The binder covers a surface of 2,4-dihydroxyhept-2-ene-1,7-dioic acid aldolase from Gammaproteobacteria that is built mostly of β-strands, with adjoining loops, a short stretch of helix and the N-terminus. Aromatic side chains lie there among charged and polar ones.

Target sequence: MNHHVTTQIQTPDGSKYLRHLCKHFNHKVQAEWDDQQGRVFFDMGTCAFHATESMLTIECQAASDEALEVVKDIVKSHFDRFARREAVELTWGTTG

Starting antibody Fv: VH: EVQLVQSGAEVKKPGESLKISCKGSGYTFTSHPIGWVRQMPGKGLEWMGMIGLRGLNTYYSEKFKVQVTISADKSISTAYLQWSSLKASDTAMYYCARMDFPARNAMDYWGQGTLVTVSS VL: DIVMTQTPLSLSVTPGQPASISCRSSQSVLFSNVYNYLHWYLQKPGQSPQLLIYEASNRASGVPDRFSGSGSGTDFTLKISRVEAEDVGVYYCMQTRYLPYTFGQGTKVEIK

Here is the predicted structure of the unmutated complex.
Amino acid sequence: MNHHVTTQIQTPDGSKYLRHLCKHFNHKVQAEWDDQQGRVFFDMGTCAFHATESMLTIECQAASDEALEVVKDIVKSHFDRFARREAVELTWGTTG
Amino acid sequence: EVQLVQSGAEVKKPGESLKISCKGSGYTFTSHPIGWVRQMPGKGLEWMGMIGLRGLNTYYSEKFKVQVTISADKSISTAYLQWSSLKASDTAMYYCARMDFPARNAMDYWGQGTLVTVSS
Amino acid sequence: DIVMTQTPLSLSVTPGQPASISCRSSQSVLFSNVYNYLHWYLQKPGQSPQLLIYEASNRASGVPDRFSGSGSGTDFTLKISRVEAEDVGVYYCMQTRYLPYTFGQGTKVEIK
Repeated sequence: MNHHVTTQIQTPDGSKYLRHLCKHFNHKVQAEWDDQQGRVFFDMGTCAFHATESMLTIECQAASDEALEVVKDIVKSHFDRFARREAVELTWGTTG
Repeated sequence: EVQLVQSGAEVKKPGESLKISCKGSGYTFTSHPIGWVRQMPGKGLEWMGMIGLRGLNTYYSEKFKVQVTISADKSISTAYLQWSSLKASDTAMYYCARMDFPARNAMDYWGQGTLVTVSS
Repeated sequence: DIVMTQTPLSLSVTPGQPASISCRSSQSVLFSNVYNYLHWYLQKPGQSPQLLIYEASNRASGVPDRFSGSGSGTDFTLKISRVEAEDVGVYYCMQTRYLPYTFGQGTKVEIK
């Protein structure tokens, strides 16, 4: 898969968000995780997660720009919902 | 103990269909993807693709995408590799293997292999 | 697709001597500066492949400590500190960072 995007989120709760997202998606697709890392296999692409004490790194990949945008939207909408009470939001940046 | 048991060797003619199987036991079958690997006679290993077993979503190497179908039946803990029309160039050993998350999708357990021979 | 290049492709070793196999990827297989998605397998003659090393440097269960892996990013090495007769076969590296996953060409190890 040739199309990738990476973002980092400053948060002490990275492990919590990672585990929550992976557990949620694992109801329908293959997802794998522990306290520090995770990976979700969507139909149109994949995302990888890594949490430290202060940072959550998210990398998504797909075979096309269209598929990548779908994966980015799915991850952002679910992350923002899970992080609403901590006022934390996922931003994929402005690179087009 | 984790085991992957594959269906037996096949001798086929060009144009015939074939479906080979890989049955997993000793673990929760849906917790790990199953990958398929081809080894042509005297050649190295080629990753063909895999199936995630919760959603039955498949990922293929481009080389194999239109040549085979990867599928599974969760109720009997079995993954499949299938051809609709075999060619002589499909003659190879085919392995299934479990993809293990703690090992970053390394293939930690392998089936014994299924030899497929396609000749007229 | 990420190309995995092994060197040498064939290696003939005197028993008890060390052996070293190199694996180079066309793109980094390092995720988040921590995790190398690089694994090593051994296929002994007439057998299925078996996992030796996962994540560049971790020995799989039951693998002797004479096997070690090192490297990061694009350059990786498998070392056998003292080659034994049971170590003959073909060694493969494999990356699982990006789909499709890819193997190296293999390195055949023989005893002199």

All structures and outcomes here come from computation and have not been checked by experiment. Binder residues are marked HC (heavy chain) or LC (light chain), and unmarked residues are the target's. Numbering runs sequentially along each chain.

At the outset, the HC loops reach Asn26, Gln30, Glu32 and Phe41, while the LC loops cover Arg39, His50, Glu59 and the N-terminus. Each step modifies the incumbent, the best design so far.

With HC Gly52Lys in place, the binder is predicted to bind far worse than the starting design. The CDR-H2 glycine only grazes Gln30, and with lysine there the complex cannot be placed reliably. A long, charged side chain probably has no room. Glycine stays.

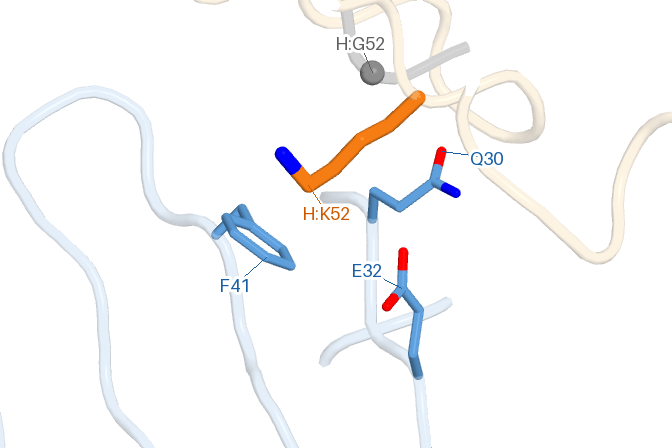
HC Gly52Lys near Gln30, Glu32 and Phe41, with the old side chain gray, the new one orange and target residues blue. In every panel, a dashed line is a polar contact in that particular model; some don't hold up in repeat predictions, and the text doesn't count them.

The HC Arg104Tyr/LC Tyr98Phe variant is likely to bind about as well as the incumbent, and is set aside. HC Tyr104 trades the arginine's hydrogen bond to Gln37 for contact with Arg39 and Ala48. LC Phe98 loses the hydrogen bond to Glu59 but still lies against His4, Glu59 and Gln61. Both bonds appear replaceable.

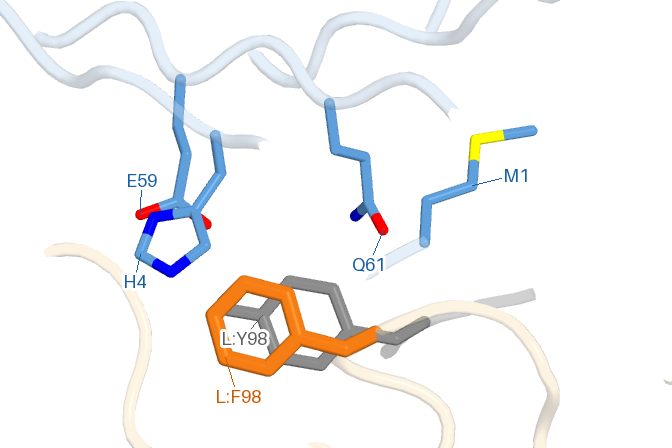
LC Tyr98Phe beside target His4, Glu59 and Gln61.

Once HC Thr30Val/HC Ser31Asp/HC Tyr59Arg/LC Val34Ile is made, the binder is expected to grip far more loosely, so the incumbent stands. HC Tyr59 rests against Met1, Phe41 and Thr46 and hydrogen-bonds to the target backbone, whereas arginine merely brushes Phe42. CDR-H1 also lets go of Gln30, while LC Ile34 stays on His50. Losing the ring is a plausible cause, though the step does not isolate it.

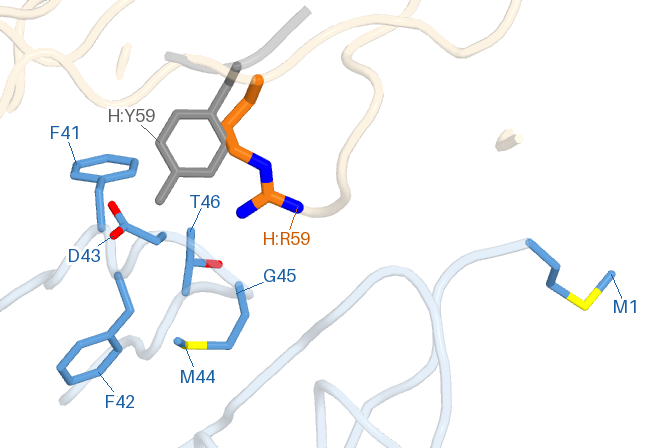
HC Tyr59Arg beside target Met1, Phe41, Phe42 and Thr46.

HC Arg54Leu/LC Pro100Leu is a predicted regression from the incumbent and is dropped. HC Leu54 touches Asn26, Lys28 and Val29 but cannot reproduce the arginine's hydrogen bond to Asn26. LC position 100 hardly reaches Met1 in either form. The lost polar contact may matter, as may removing a proline from CDR-L3.

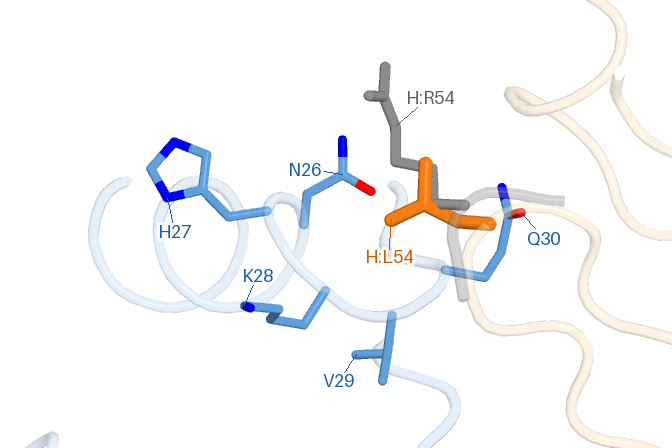
HC Arg54Leu beside target Asn26, Lys28 and Val29.

With HC Asn105His in place, the binder is predicted to bind better. The CDR-H3 asparagine only skims Arg39 and Phe41, while histidine hydrogen-bonds to Glu32 and sits against both Glu32 and Phe41. The larger side chain seems to fill spare space, outweighing a lost backbone hydrogen bond from LC Arg97 to Gln61. This variant becomes the incumbent.

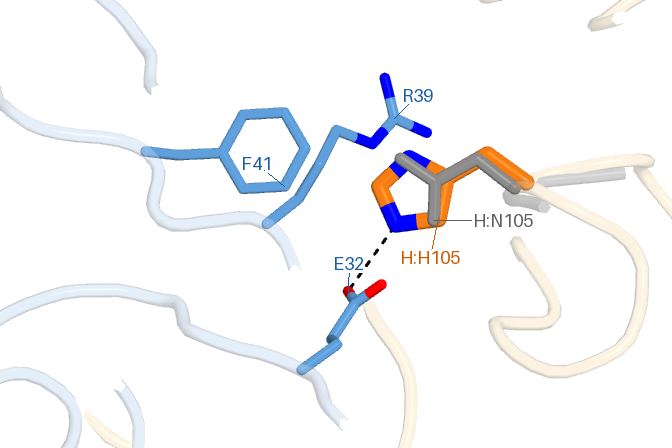
HC Asn105His among target Glu32, Arg39 and Phe41.

The HC Asn57Gln/LC Tyr35Asn variant is expected to bind less avidly than the incumbent and is not kept. In the incumbent, HC Asn57 lies against Val29, and glutamine does the same. LC Asn35 largely gives up the tyrosine's contact with Gln37 and His50. That is the visible loss, but either substitution could be responsible.

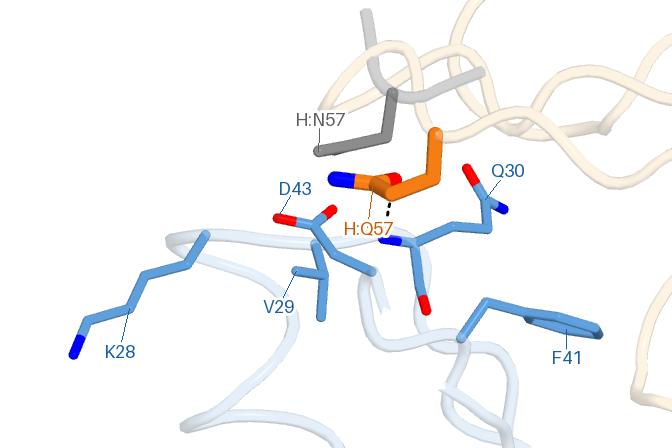
HC Asn57Gln beside target Val29, Phe41 and Asp43.

Once HC Arg104Lys/HC His105Ile is made, the modelled grip is about as tight as before, and the incumbent stays. HC Lys104 loses Gln37. HC Ile105 forfeits the Glu32 hydrogen bond but leans on Arg39 and Phe41, and backbone bonds to Gln30 appear elsewhere. Bulk against Phe41 may therefore count for as much as histidine's polarity.

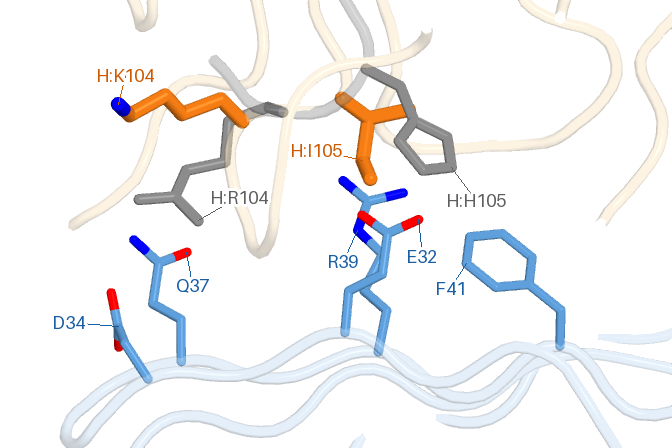
HC Arg104Lys/HC His105Ile near target Glu32, Gln37, Arg39 and Phe41.

LC Tyr37Glu brings essentially no predicted change and is not adopted. Glutamate replaces the ring's contact with Arg39 by a salt bridge, while the LC Thr96 backbone loses its hydrogen bond to that arginine. The charge pair may only repay the lost contacts and the cost of shedding water.

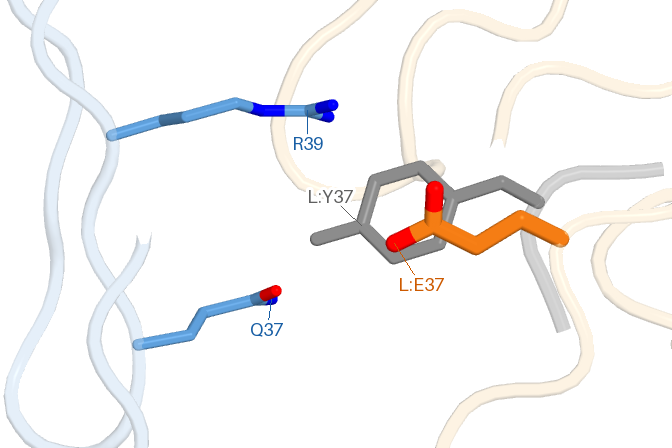
LC Tyr37Glu beside target Gln37 and Arg39.

With HC Tyr59Trp/LC Tyr35Ser in place, computed binding is about the same, leaving the incumbent unchanged. HC Trp59 keeps a ring on Phe41 and hydrogen-bonds to the backbone of Phe42 instead of Phe41. LC Ser35 exchanges contact with Gln37 and His50 for a hydrogen bond to Gln37, which suggests that a ring is not essential at that position.

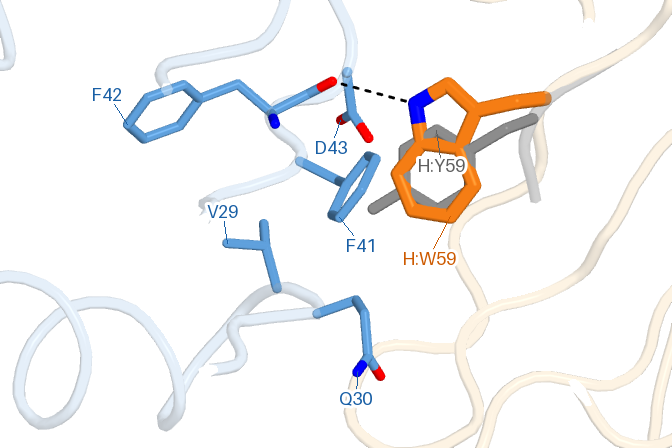
HC Tyr59Trp beside target Gln30, Phe41 and Phe42.

The HC Arg54His variant is predicted to bind less avidly, so arginine remains. Both side chains touch Asn26. Elsewhere, HC Leu53 gains a backbone bond to Gln30 and LC Phe31 loses Glu59. These contacts explain little, but histidine is shorter and mostly uncharged, and this helical part of the target may prefer a long cation.

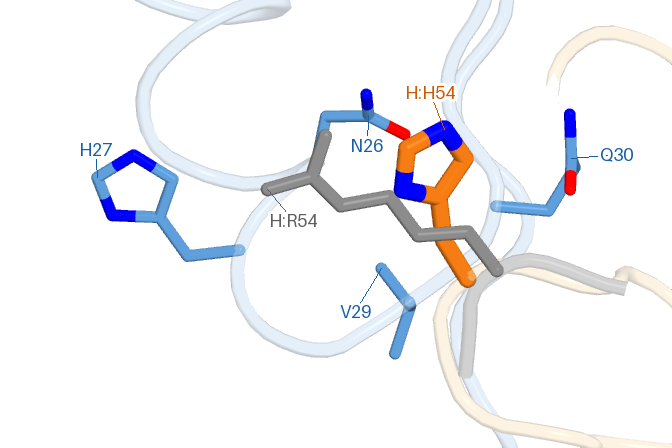
HC Arg54His beside target Asn26, Val29 and Gln30.

Once HC Asn57Tyr/HC Arg104Gly is made, the binder is expected to grip more tightly. HC Tyr57 extends beyond the asparagine's contact with Val29 to cover Phe42 and Asp43. HC Gly104 gives up Gln37 and hydrogen-bonds to Arg39 through its backbone, and the backbones of HC Leu53 and HC Arg54 engage Gln30. Broader aromatic coverage and a more pliable CDR-H3 could both contribute. The pair joins HC His105 in the incumbent.

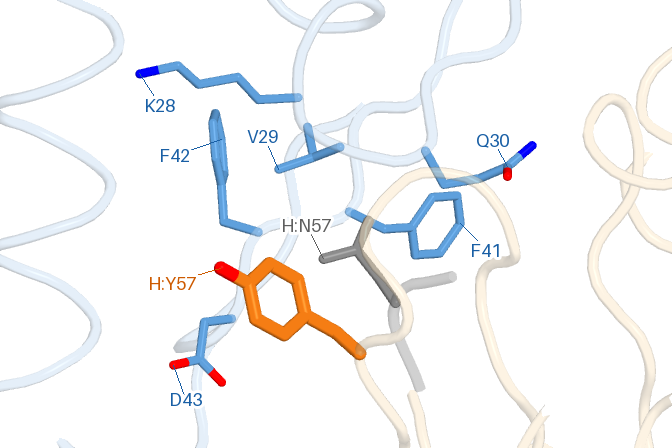
HC Asn57Tyr beside target Val29, Phe42 and Asp43.

HC Arg54Lys/HC Pro102Ser is computed to be about level with the incumbent and is not carried forward. Like arginine, HC Lys54 hydrogen-bonds to the Asn26 backbone and lies along Val29 and Gln30, consistent with a preference for a long, positive side chain. Neither residue at HC position 102 makes lasting contact with the target.

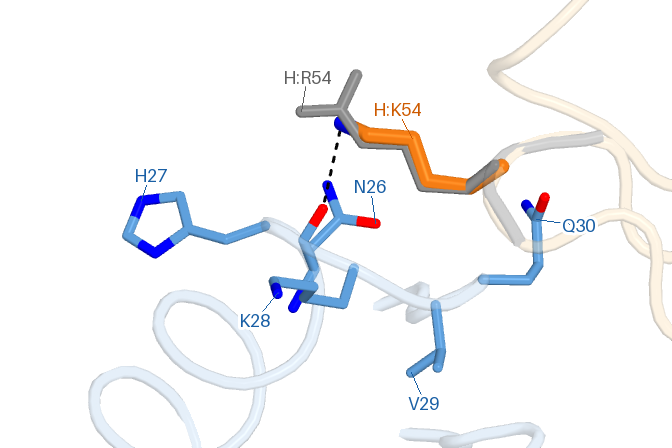
HC Arg54Lys beside target Asn26, Val29 and Gln30.

With HC Tyr57His/HC Phe101Tyr/LC Tyr35Lys/LC Thr96Lys in place, predicted binding is far worse, and the set is dropped. HC His57 hydrogen-bonds to Asp43 but leaves Val29 and Phe42. HC Tyr101 keeps Glu32, Trp33 and Asp34 but loses Gln37 and Gly38. Both LC lysines preserve the earlier contacts, although they add positive charge around Arg39. Reduced coverage and repulsion are both possible causes.

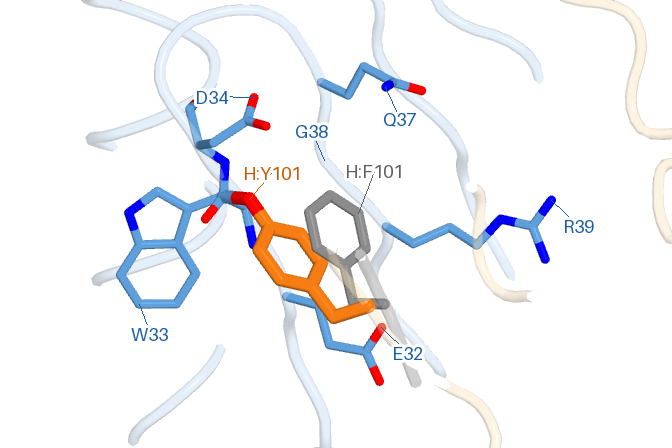
HC Phe101Tyr beside target Glu32, Trp33, Asp34, Gln37 and Gly38.

The HC Leu53Thr variant is expected to bind about as well as the incumbent, which keeps leucine. This position hydrogen-bonds to Gln30 through its backbone in both forms, so the side chain probably matters little. HC Thr30 gains a backbone bond to Gln30, while HC Tyr57 slips off Phe42.

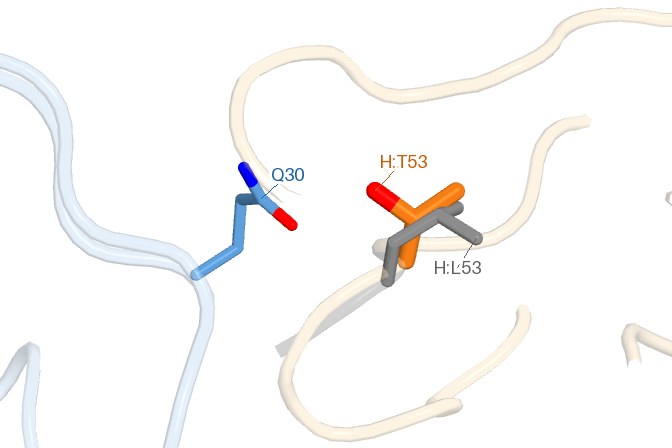
HC Leu53Thr beside target Gln30.

Once HC Tyr57Asn/HC His105Ser is made, the modelled grip loosens, and the incumbent holds. HC Asn57 bonds to the Phe41 backbone but uncovers Val29, Phe42 and Asp43. HC Ser105 bonds to Arg39 but leaves Glu32 and Phe41. Hydrogen bonds from small side chains seem a poor exchange for the larger residues' coverage.

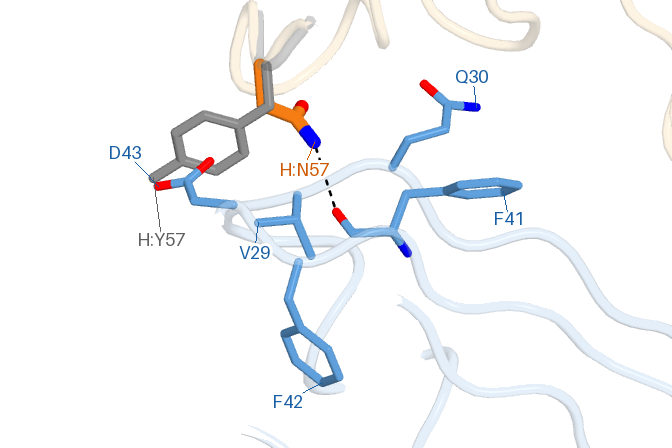
HC Tyr57Asn beside target Val29, Phe41, Phe42 and Asp43.

HC Phe101Leu/LC Thr96Ile is a predicted regression and is not retained. HC Phe101 spans Glu32, Trp33, Asp34, Gln37 and Gly38, whereas leucine reaches only Glu32. LC Ile96 preserves the backbone bond to Arg39, which makes the loss of the broad, flat ring the likelier explanation.

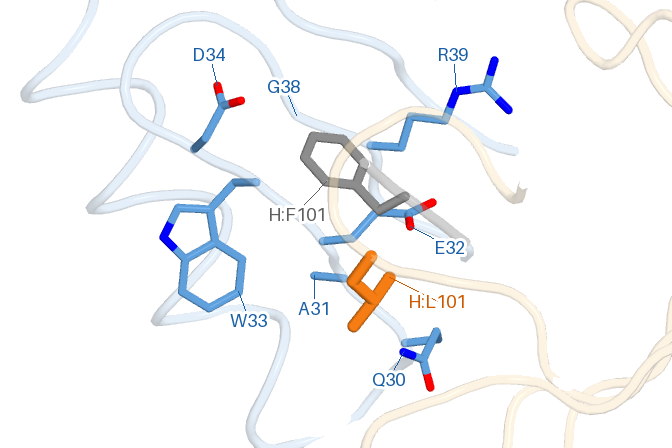
HC Phe101Leu beside target Glu32, Trp33, Asp34 and Gly38.

With HC Ser31Asn/HC Gly52Ala/HC Arg54Lys/HC Met99Ala in place, the binder is predicted to bind better, and all four substitutions are kept. HC Ala52 settles against Gln30 and Phe41, so a methyl group apparently fits where lysine did not. HC Asn31 turns the serine's glancing contact with Gln30 into a backbone hydrogen bond, and HC Thr30 bonds there too. HC Lys54 retains the arginine's hydrogen bonds, while HC position 99 has no steady contact before or after. No single substitution can be credited.

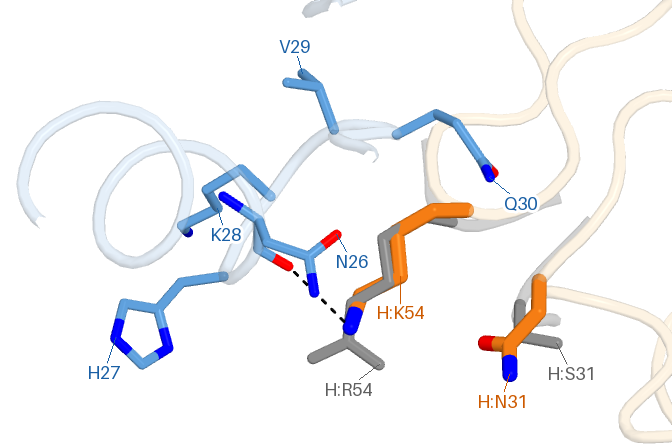
HC Ser31Asn/HC Arg54Lys near target Asn26, Val29 and Gln30.

This incumbent is the best design overall and is predicted to bind far better than the start. Its HC carries Ser31Asn/Gly52Ala/Arg54Lys/Asn57Tyr/Met99Ala/Arg104Gly/Asn105His, and its LC is unchanged.

Final sequence: VH: EVQLVQSGAEVKKPGESLKISCKGSGYTFTNHPIGWVRQMPGKGLEWMGMIALKGLYTYYSEKFKVQVTISADKSISTAYLQWSSLKASDTAMYYCARADFPAGHAMDYWGQGTLVTVSS VL: DIVMTQTPLSLSVTPGQPASISCRSSQSVLFSNVYNYLHWYLQKPGQSPQLLIYEASNRASGVPDRFSGSGSGTDFTLKISRVEAEDVGVYYCMQTRYLPYTFGQGTKVEIK

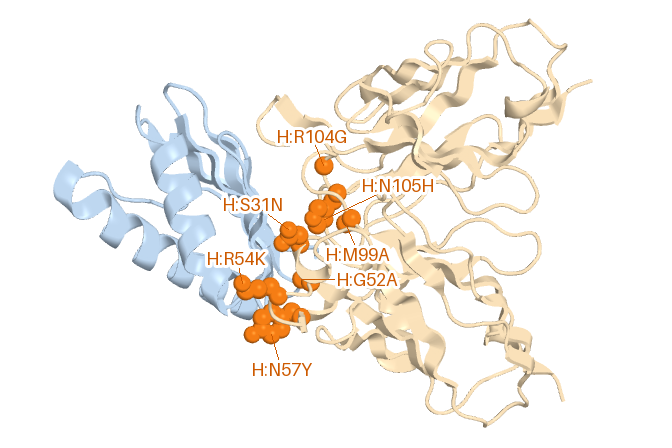
The final complex, with the target pale blue, the binder pale orange and side chains that differ from the start as orange spheres.

The predictions favor broad side chains laid across the target's strands: tyrosine at HC 57 over Val29, Phe42 and Asp43, tyrosine or tryptophan at HC 59 on Phe41, and phenylalanine at HC 101 around Trp33 and Gly38. HC 105 appears to need enough bulk to reach Phe41. Histidine there is the only gain traced to a single substitution, though isoleucine seems tolerated. Around Gln30, the predictions favor backbone hydrogen bonds from CDR-H1 and CDR-H2, a small residue at HC 52, and arginine or lysine at HC 54 reaching toward Asn26. HC 53 and HC 104 are more permissive.

The LC holds the rest of the site, with LC Phe31 and LC Ser32 on His50, LC Arg97 paired with Glu59, and LC Tyr37, LC Thr96 and LC Tyr101 around Arg39. A salt bridge from LC 37 offers no predicted advantage. The clearest things to avoid are lysine at HC 52 and histidine at HC 54. On the weaker evidence of combined substitutions, the predictions also disfavor leucine at HC 54, smaller residues at HC 57 and HC 105, arginine at HC 59, and leucine or tyrosine at HC 101.